The target is a type II toxin-antitoxin system HigB family toxin from unclassified Bradyrhizobium.

Target sequence: MRIHGHGLMQKFWTNFPDAEKSLRAWFYEAKAASWNMPAELKAHYRHASILKRGRAVFNICGNKYRLVVHINYDAGIVLIGWLGTHADYDNISAEQI

Starting nanobody, numbered sequentially from its first residue: QVQLQESGGGLVQAGGSLRLSCTVSGRTSDIIFMGWFRQAAGKGREFVAAMSWLIGLTYHTDSVKGRFTISKDSAKNTMYLQMNSLKPEDTAVYYCAHIDYLVVSAGVIEVDNWGQGTQVTVSS

Predicted structure:
């Protein structure tokens, strides 16, 4: 996949250094991957959540952090749109009901 | 650099509604977060609401939750704050902001630049 928004990850681990290893691992795995549909992503990341409008949520450092992306499966593009703690993510999800 | 222009402020009675607008121009393709802050007389700026610009996730501070709603119109590059059930304690200058980095639970909010502000006054 072609990944956009890498700068958000770098800013995140500047403030949360324990996330760097896990985010780098995710980045290189996603870059090497060829997900053509949500089912292939879910097979690769069994704990990922598939959302509407091409969005997906990954767990980073177990349950500590959430990474939210927008995926264009036809173009093979992943846009990093949000990184935060699980507490922030829980507040976002409640506000989007 | 993005340019920010607020509008829609004014005087409103308690229990009333007001809609703020923020027109966003310039280099808009790199926007990750946008938000609203407010500053009451004699106080610092406080966070009100934000959104992830491309993903569409929204945040609201507890004191405005259920009353205020942040949204956008992508076709117009305009962010909104719908303010319902207004209280006198909501009286402030409201600023739209281009937020460079945001983790609200950790208190990490890095604002790149601000609008000029628009006054909201809620009378009892």
């Amino acid at each position: 996949m072609r990944i956009h928004g890498h700068g958000l990850m770098q800013k995140f681990w500047t403030n949360f250094p324990d996330a760097e290893k896990s985010l780098r691992a995710w980045f290189y795995e996603a870059k090497a991957a060829s997900w053509n549909m949500p089912a292939e992503l879910k097979a690769h990341y069994r704990h990922a959540s598939i959302l509407k409008r091409g969005r997906a949520v990954f767990n980073i450092c177990g349950n500590k952090y959430r990474l939210v992306v927008h995926i264009n499966y036809d173009a093979g593009i992943v846009l990093i749109g949000w990184l935060g703690t699980h507490a922030d993510y829980d507040n976002i999800s409640a506000e989007q009901i | 650099q993005v340019q920010l222009q607020e509008s829609g402020g004014g005087l409103v009675q308690a229990g009333g509604s007001l809609r703020l607008s923020c027109t966003v121009s310039g280099r808009t393709s790199d926007i990750i977060f946008m938000g609203w802050f407010r500053q009451a007389a004699g106080k610092g700026r406080e966070f009100v609401a934000a959104m992830s610009w491309l993903i569409g996730l929204t945040y609201h501070t507890d004191s405005v939750k259920g009353r205020f709603t942040i949204s956008k119109d992508s076709a117009k590059n305009t962010m909104y704050l719908q303010m319902n059930s207004l209280k006198p304690e909501d009286t402030a200058v409201y600023y739209c902001a281009h937020i460079d980095y945001l983790v609200v639970s950790a208190g990490v909010i890095e604002v790149d630049n601000w609008g000029q502000g628009t006054q909201v006054t809620v009378s009892s």

Every structure and every binding outcome described here is a prediction computed from modeled complexes of the two proteins, not a laboratory measurement.

Does changing isoleucine 55 to leucine make this binder stickier to the target, as far as the models can tell?

Result: No, it is predicted to be less sticky. Ile55 sits in CDR2, where it rests against the target's Val69, His70 and Gly81. With leucine, the model no longer places the side chain reliably. The two residues are equally greasy and equal in size, so the likely issue is shape: leucine branches at a different point. The parent sequence keeps Ile55.

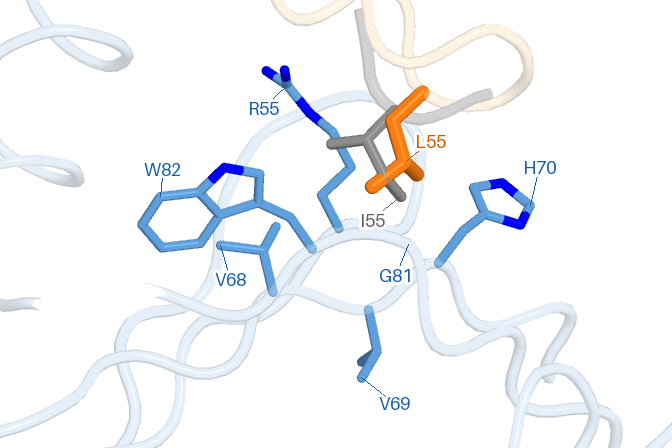
Isoleucine 55 to leucine, with the old side chain in gray, the new one in orange and target residues including Val69, His70 and Gly81 in blue. The close-ups each come from a single predicted structure, whose polar contacts are dashed; a bond that most other predictions lack is treated as absent in the text.

Could I trouble you to assess whether aspartate 100 to leucine turns this nanobody into a better or a worse predicted binder?

Result: A worse binder, by prediction. Asp100, in CDR3, forms a salt bridge with the target's Lys11. Leucine has no charge to offer that lysine, which probably explains the loss, though the candidate's own contacts here are not confidently modeled. Asp100 stays.

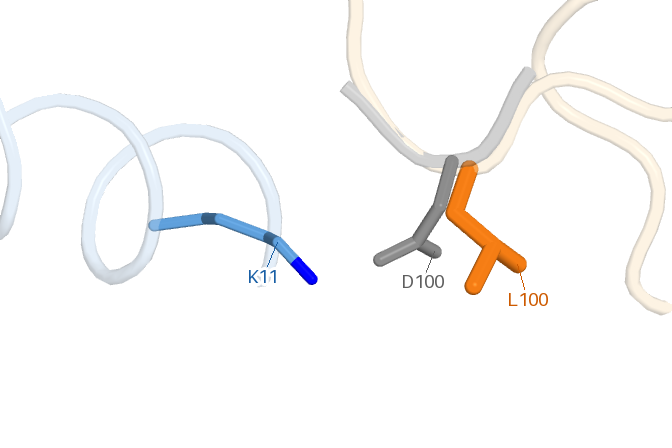
Aspartate 100 to leucine, shown beside the target's Lys11.

Claim: the candidate with glycine 56 to aspartate and aspartate 100 to serine is predicted to bind the target about as well as the parent sequence. True or false?

Result: False; the candidate is predicted to bind worse. Gly56, in CDR2, lies at the edge of the interface with only a marginal contact to the target's Gln96. Asp100 is again the partner of the target's Lys11, and serine, though polar, is uncharged. Losing that charge may be what hurts, but the edits came together, so the new aspartate at 56 could share the blame. Neither is carried forward.

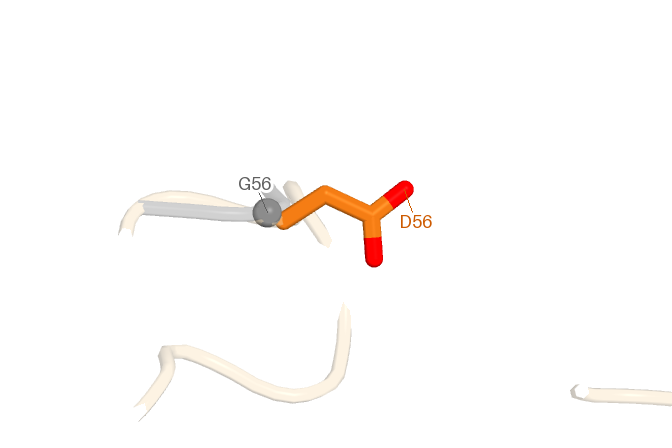
Glycine 56 to aspartate, at a spot where no target residue is close enough to be drawn.

I would be grateful to learn whether the candidate with phenylalanine 33 to tyrosine and aspartate 112 to serine is expected to keep, gain or lose binding to the target.

Result: It is likely to gain binding. Phe33, in CDR1, lies against the target's Trp82. Tyr33 keeps that contact, adds one with the target's Leu8, and its side chain hydrogen-bonds to the backbone of the target's Leu83. Position 112, in CDR3, has no steady target contact before or after. The gain comes despite modeled losses elsewhere, including the salt bridge from Asp100 to the target's Lys11. Tyrosine's added hydroxyl is a plausible reason, but this candidate alone cannot separate the two edits. Both join the parent sequence.

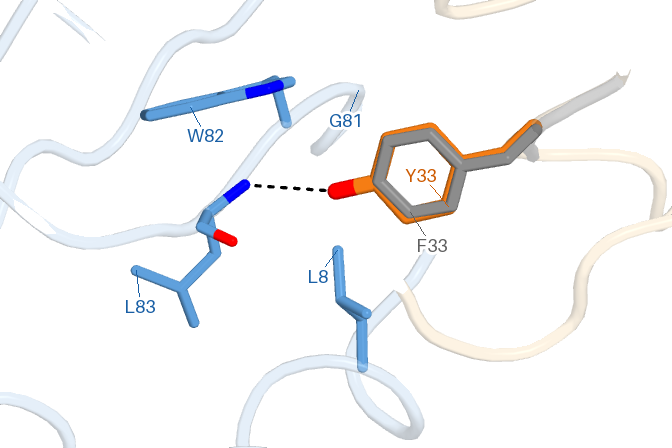
Phenylalanine 33 to tyrosine, near the target's Leu8, Gly81, Trp82 and Leu83.

Do leucine 57 to isoleucine and serine 105 to glutamine, made together, give a stickier binder in the predictions?

Result: No, a far less sticky one. Leu57, in CDR2, nestles against the target's Val68 and Ile92. Ser105, in CDR3, hydrogen-bonds to the target's Thr85 and Asp88, with its backbone also bonding to Asp88. Neither replacement is placed with confidence. Glutamine is much bulkier than serine, which may not suit such a close polar contact, but the share of each edit is unknown. Both are dropped.

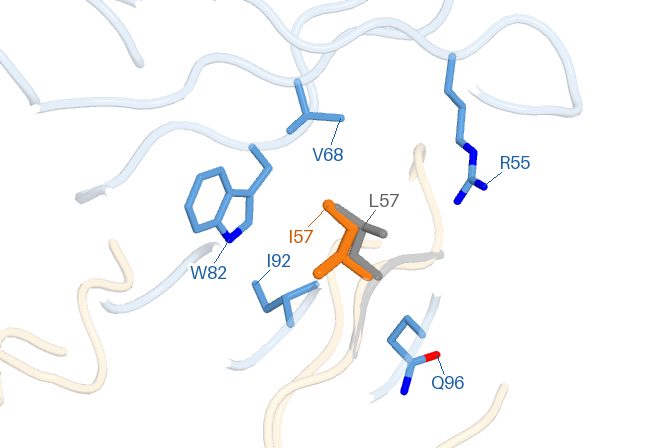
Leucine 57 to isoleucine, with the candidate laid onto the earlier design's pose near the target's Val68, Trp82 and Ile92.

Is the nanobody with valine 104 to histidine a better or a worse binder, in your assessment of the models?

Result: A worse binder, by prediction. Val104, in CDR3, bonds to the target's Asp88 through its backbone, and His104 does the same. The visible change is elsewhere: the binder's Ile55 loses its contact with the target's His70. Histidine is larger and more polar than valine, which may disturb the fit, but the contacts do not settle it. Val104 remains.

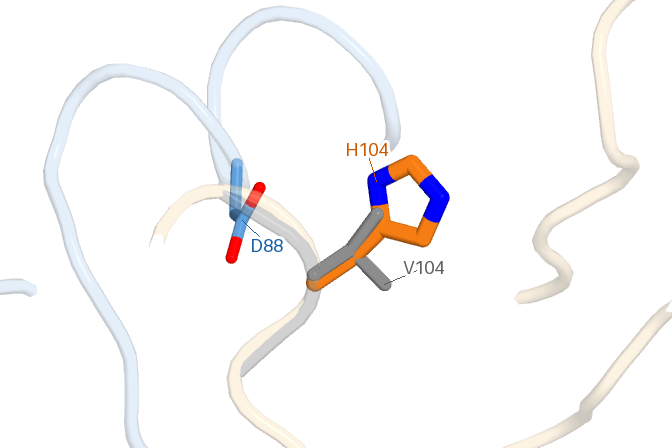
Valine 104 to histidine, beside the target's Asp88.

Claim: isoleucine 32 to histidine plus valine 104 to asparagine leaves predicted binding about equal to that of the parent sequence. True or false?

Result: False; the candidate is predicted to bind far worse. Ile32, in CDR1, makes greasy contact with the target's Leu8 and Gly81. Val104 again contributes its backbone bond to the target's Asp88. Both edits swap a greasy side chain for a polar one, a poor match for Leu8 in particular. The model gives no dependable contacts for either new residue, and the pair cannot be untangled. The parent sequence is unchanged.

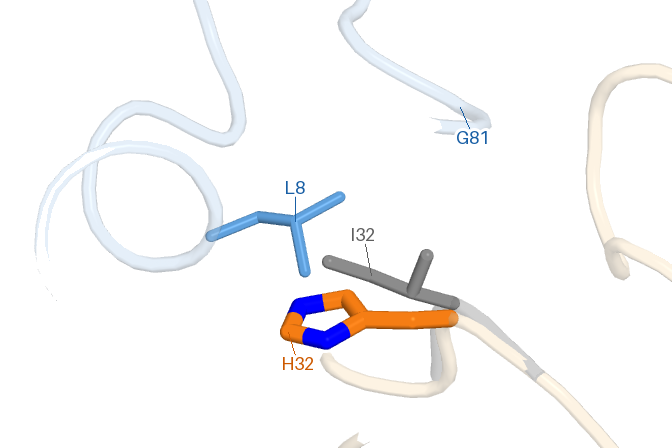
Isoleucine 32 to histidine, with the candidate laid onto the earlier design's pose near the target's Leu8 and Gly81.

I would be grateful to learn whether serine 52 to aspartate is expected to keep, gain or lose binding to the target.

Result: It is likely to lose a great deal of binding. Ser52, in CDR2, is a small residue lying close to the target's Gly81 and Trp82, with no firm contact in this parent. Aspartate is larger and brings a negative charge, and the likely problem is that nothing modeled here compensates for that charge. Ser52 stays.

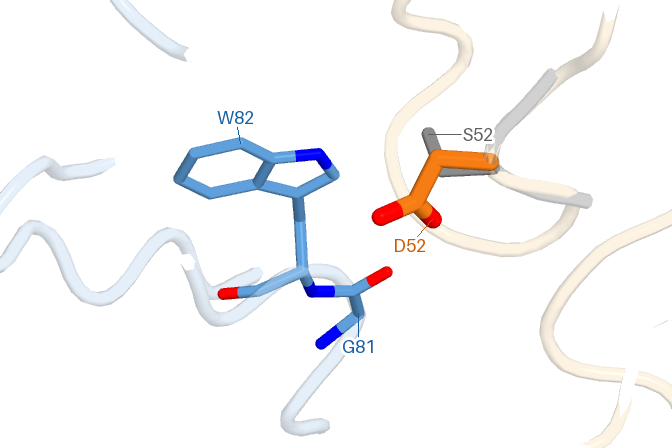
Serine 52 to aspartate, with the candidate laid onto the earlier design's pose near the target's Gly81 and Trp82.

Do tyrosine 33 to valine and serine 105 to asparagine together make the binder stickier, according to the predictions?

Result: No, far less sticky. Tyr33 had been touching the target's Leu8 and Trp82 and hydrogen-bonding to the backbone of Leu83. Valine has neither the aromatic ring nor the hydroxyl. Ser105 had been bonding to the target's Thr85 and Asp88, and asparagine is polar but larger. Either change could be responsible, so neither takes the blame alone. Both are set aside.

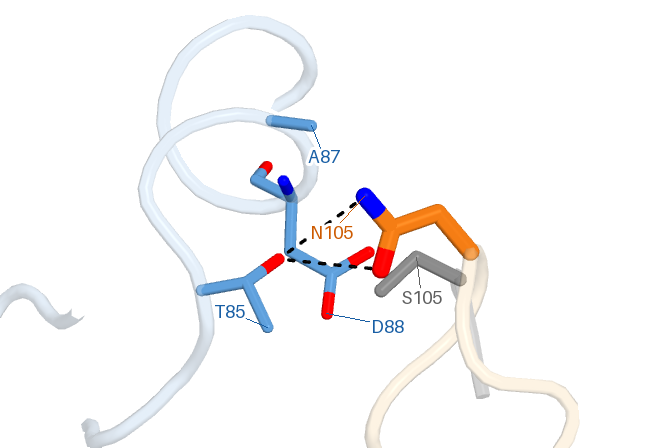
Serine 105 to asparagine, near the target's Thr85, Ala87 and Asp88.

Could I trouble you to judge whether tyrosine 33 to phenylalanine, on its own, yields a better or a worse predicted binder?

Result: A much worse binder, by prediction. This edit removes only the hydroxyl, and with it the means for this side chain to hydrogen-bond to the backbone of the target's Leu83. The ring that met the target's Leu8 and Trp82 is still available, yet its placement becomes uncertain. Because serine 112 is untouched, this comparison suggests the hydroxyl at position 33 matters in its own right. Tyr33 stays.

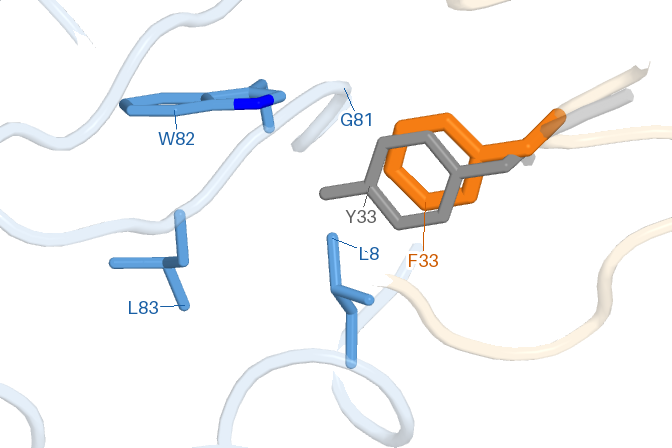
Tyrosine 33 to phenylalanine, near the target's Leu8, Gly81, Trp82 and Leu83.

Claim: glycine 56 to lysine and the parent sequence are predicted to bind the target about equally. True or false?

Result: True, about equally. Gly56 has only a slight brush with the target's Gln96, and so does Lys56. A long, positively charged side chain seems to find no useful partner at this edge, and no obvious harm either. With no predicted advantage, the edit is not adopted.

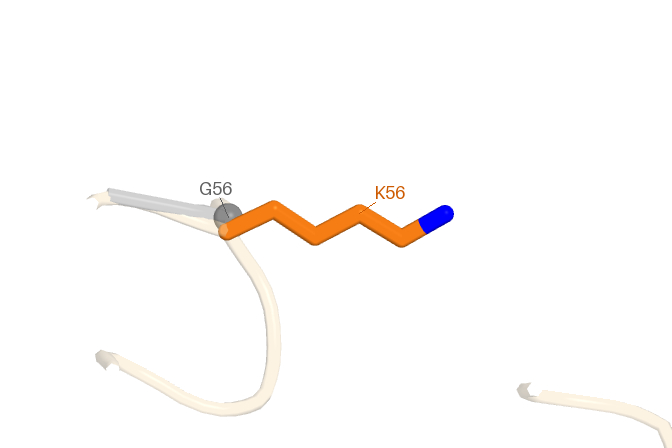
Glycine 56 to lysine, where no target residue is close enough to be drawn.

I would be glad to know whether tyrosine 33 to tryptophan with serine 105 to threonine is expected to keep, gain or lose binding.

Result: It is likely to lose much of its binding. Tryptophan is aromatic but bulkier than tyrosine and lacks its hydroxyl, so the bond to the backbone of the target's Leu83 is probably not replaced. Threonine keeps a hydroxyl at 105 but adds bulk beside the target's Thr85 and Asp88. The model is unsure of both new contacts, and the edits were not tested apart. The parent sequence holds.

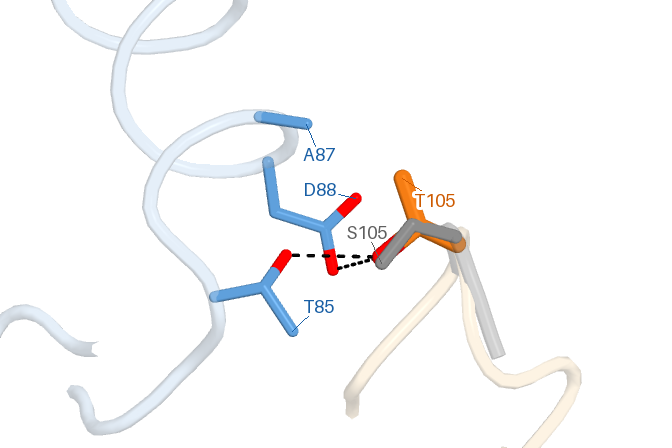
Serine 105 to threonine, near the target's Thr85, Ala87 and Asp88.

Does isoleucine 55 to glutamine make a stickier binder in the models?

Result: No, a far less sticky one. In this parent, Ile55 touches the target's Arg55, Val68, Val69, His70 and Gly81. Glutamine is polar where isoleucine is greasy, which likely costs it the contact with the valines. Its position is not confidently modeled. Ile55 stays.

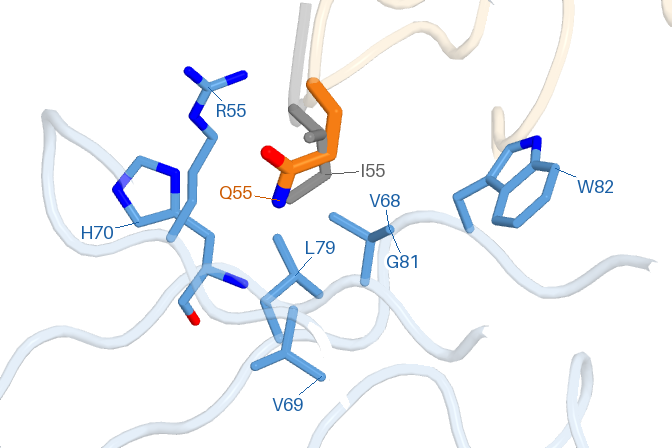
Isoleucine 55 to glutamine, among target residues including Arg55, Val68, Val69, His70 and Gly81.

And isoleucine 55 to tyrosine: is that predicted to be a better or a worse binder?

Result: A much worse binder, by prediction. The same target residues surround the position, but tyrosine is far larger than isoleucine and carries a hydroxyl. Size is the likeliest obstacle, although the model offers no trustworthy new contacts to confirm it. Isoleucine is kept again.

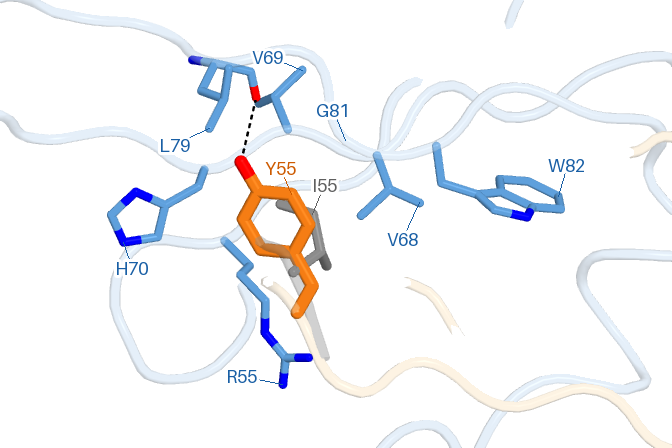
Isoleucine 55 to tyrosine, among target residues including Arg55, Val68, Val69, His70 and Gly81.

Claim: leucine 102 to tyrosine leaves predicted binding about where the parent sequence has it. True or false?

Result: False; the candidate is predicted to bind better. Leu102, in CDR3, has only a faint contact with the target's Leu83, while Tyr102 hydrogen-bonds to the target's Trp82, a bond leucine's side chain cannot make. Around it, the salt bridge from Asp100 to the target's Lys11 returns, but the one from Glu110 to Lys11 goes, and Tyr101 trades contacts with the target's Leu8 and Phe12 for a hydrogen bond to Asn15. The new polar contact may explain the gain. Tyr102 joins the parent sequence.

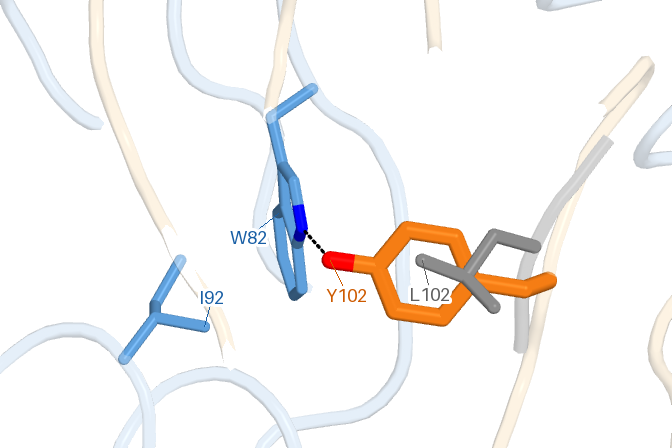
Leucine 102 to tyrosine, near the target's Trp82 and Ile92.

I would be grateful to learn whether tyrosine 101 to leucine is expected to keep, gain or lose binding to the target.

Result: It is likely to gain binding. Tyr101, in CDR3, touches and hydrogen-bonds to the target's Asn15. Leu101 gives up that bond but rests against both Phe12 and Asn15 of the target. Meanwhile Glu110 picks up a hydrogen bond to Asn15, and Ser52 one to the backbone of Gly81. A compact greasy residue probably suits Phe12 well. Leu101 is carried forward.

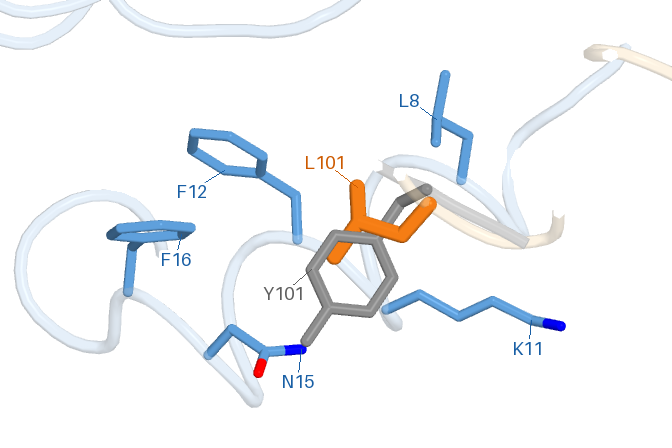
Tyrosine 101 to leucine, near the target's Leu8, Lys11, Phe12, Asn15 and Phe16.

Do serine 52 to asparagine and valine 104 to isoleucine make the binder stickier still, in prediction?

Result: No, far less sticky. Asn52 retains the side-chain bond to the backbone of the target's Gly81, and Ile104 retains the backbone bond to Asp88. What goes is nearby: Ile32 loses the target's Gly81, and Tyr33 loses Leu8 and Trp82. Both new side chains are larger, which may shift their neighbors, but which edit matters is unresolved. Neither is adopted.

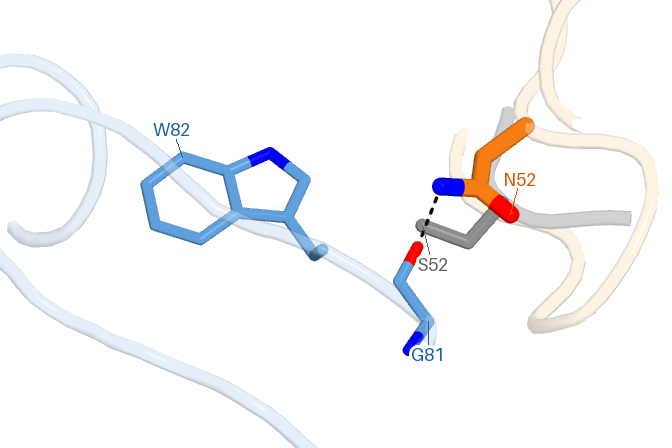
Serine 52 to asparagine, near the target's Gly81 and Trp82.

The best design overall is therefore the nanobody carrying tyrosine 33, leucine 101, tyrosine 102 and serine 112, predicted to bind far better than the starting one.

Final sequence: QVQLQESGGGLVQAGGSLRLSCTVSGRTSDIIYMGWFRQAAGKGREFVAAMSWLIGLTYHTDSVKGRFTISKDSAKNTMYLQMNSLKPEDTAVYYCAHIDLYVVSAGVIEVSNWGQGTQVTVSS

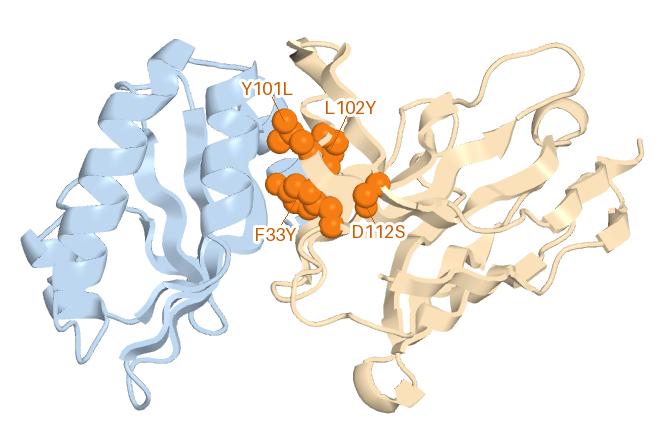
The whole final complex, with the target in pale blue, the nanobody in pale orange and the side chains that differ from the start as orange spheres.

What does this target want from a binder? The predictions favor tyrosine at 33, where a ring meets the target's Leu8 and Trp82 and a hydroxyl reaches the backbone of Leu83; losing the hydroxyl alone is costly. They favor isoleucine at 55, since leucine, glutamine and tyrosine all fare worse. At 100 they favor a negative charge facing the target's Lys11, although one improved design did without the modeled salt bridge. In the rest of CDR3, leucine at 101 suits the target's Phe12, and tyrosine at 102 suits Trp82.

Other positions call for more caution. Serine at 52 looks best left small and uncharged: aspartate fails alone, asparagine only in company. Valine at 104 is worth keeping even though its modeled bond comes from the backbone, as histidine alone does worse. Serine at 105, isoleucine at 32 and leucine at 57 hold good contacts, but their replacements were tried only alongside other edits, so their importance is likely rather than shown. Position 56 tolerates lysine without benefit. Overall, the predictions favor greasy side chains of the right shape against the target's greasy patches, with a few well-placed polar groups, and they warn against adding bulk or charge where the fit is already close.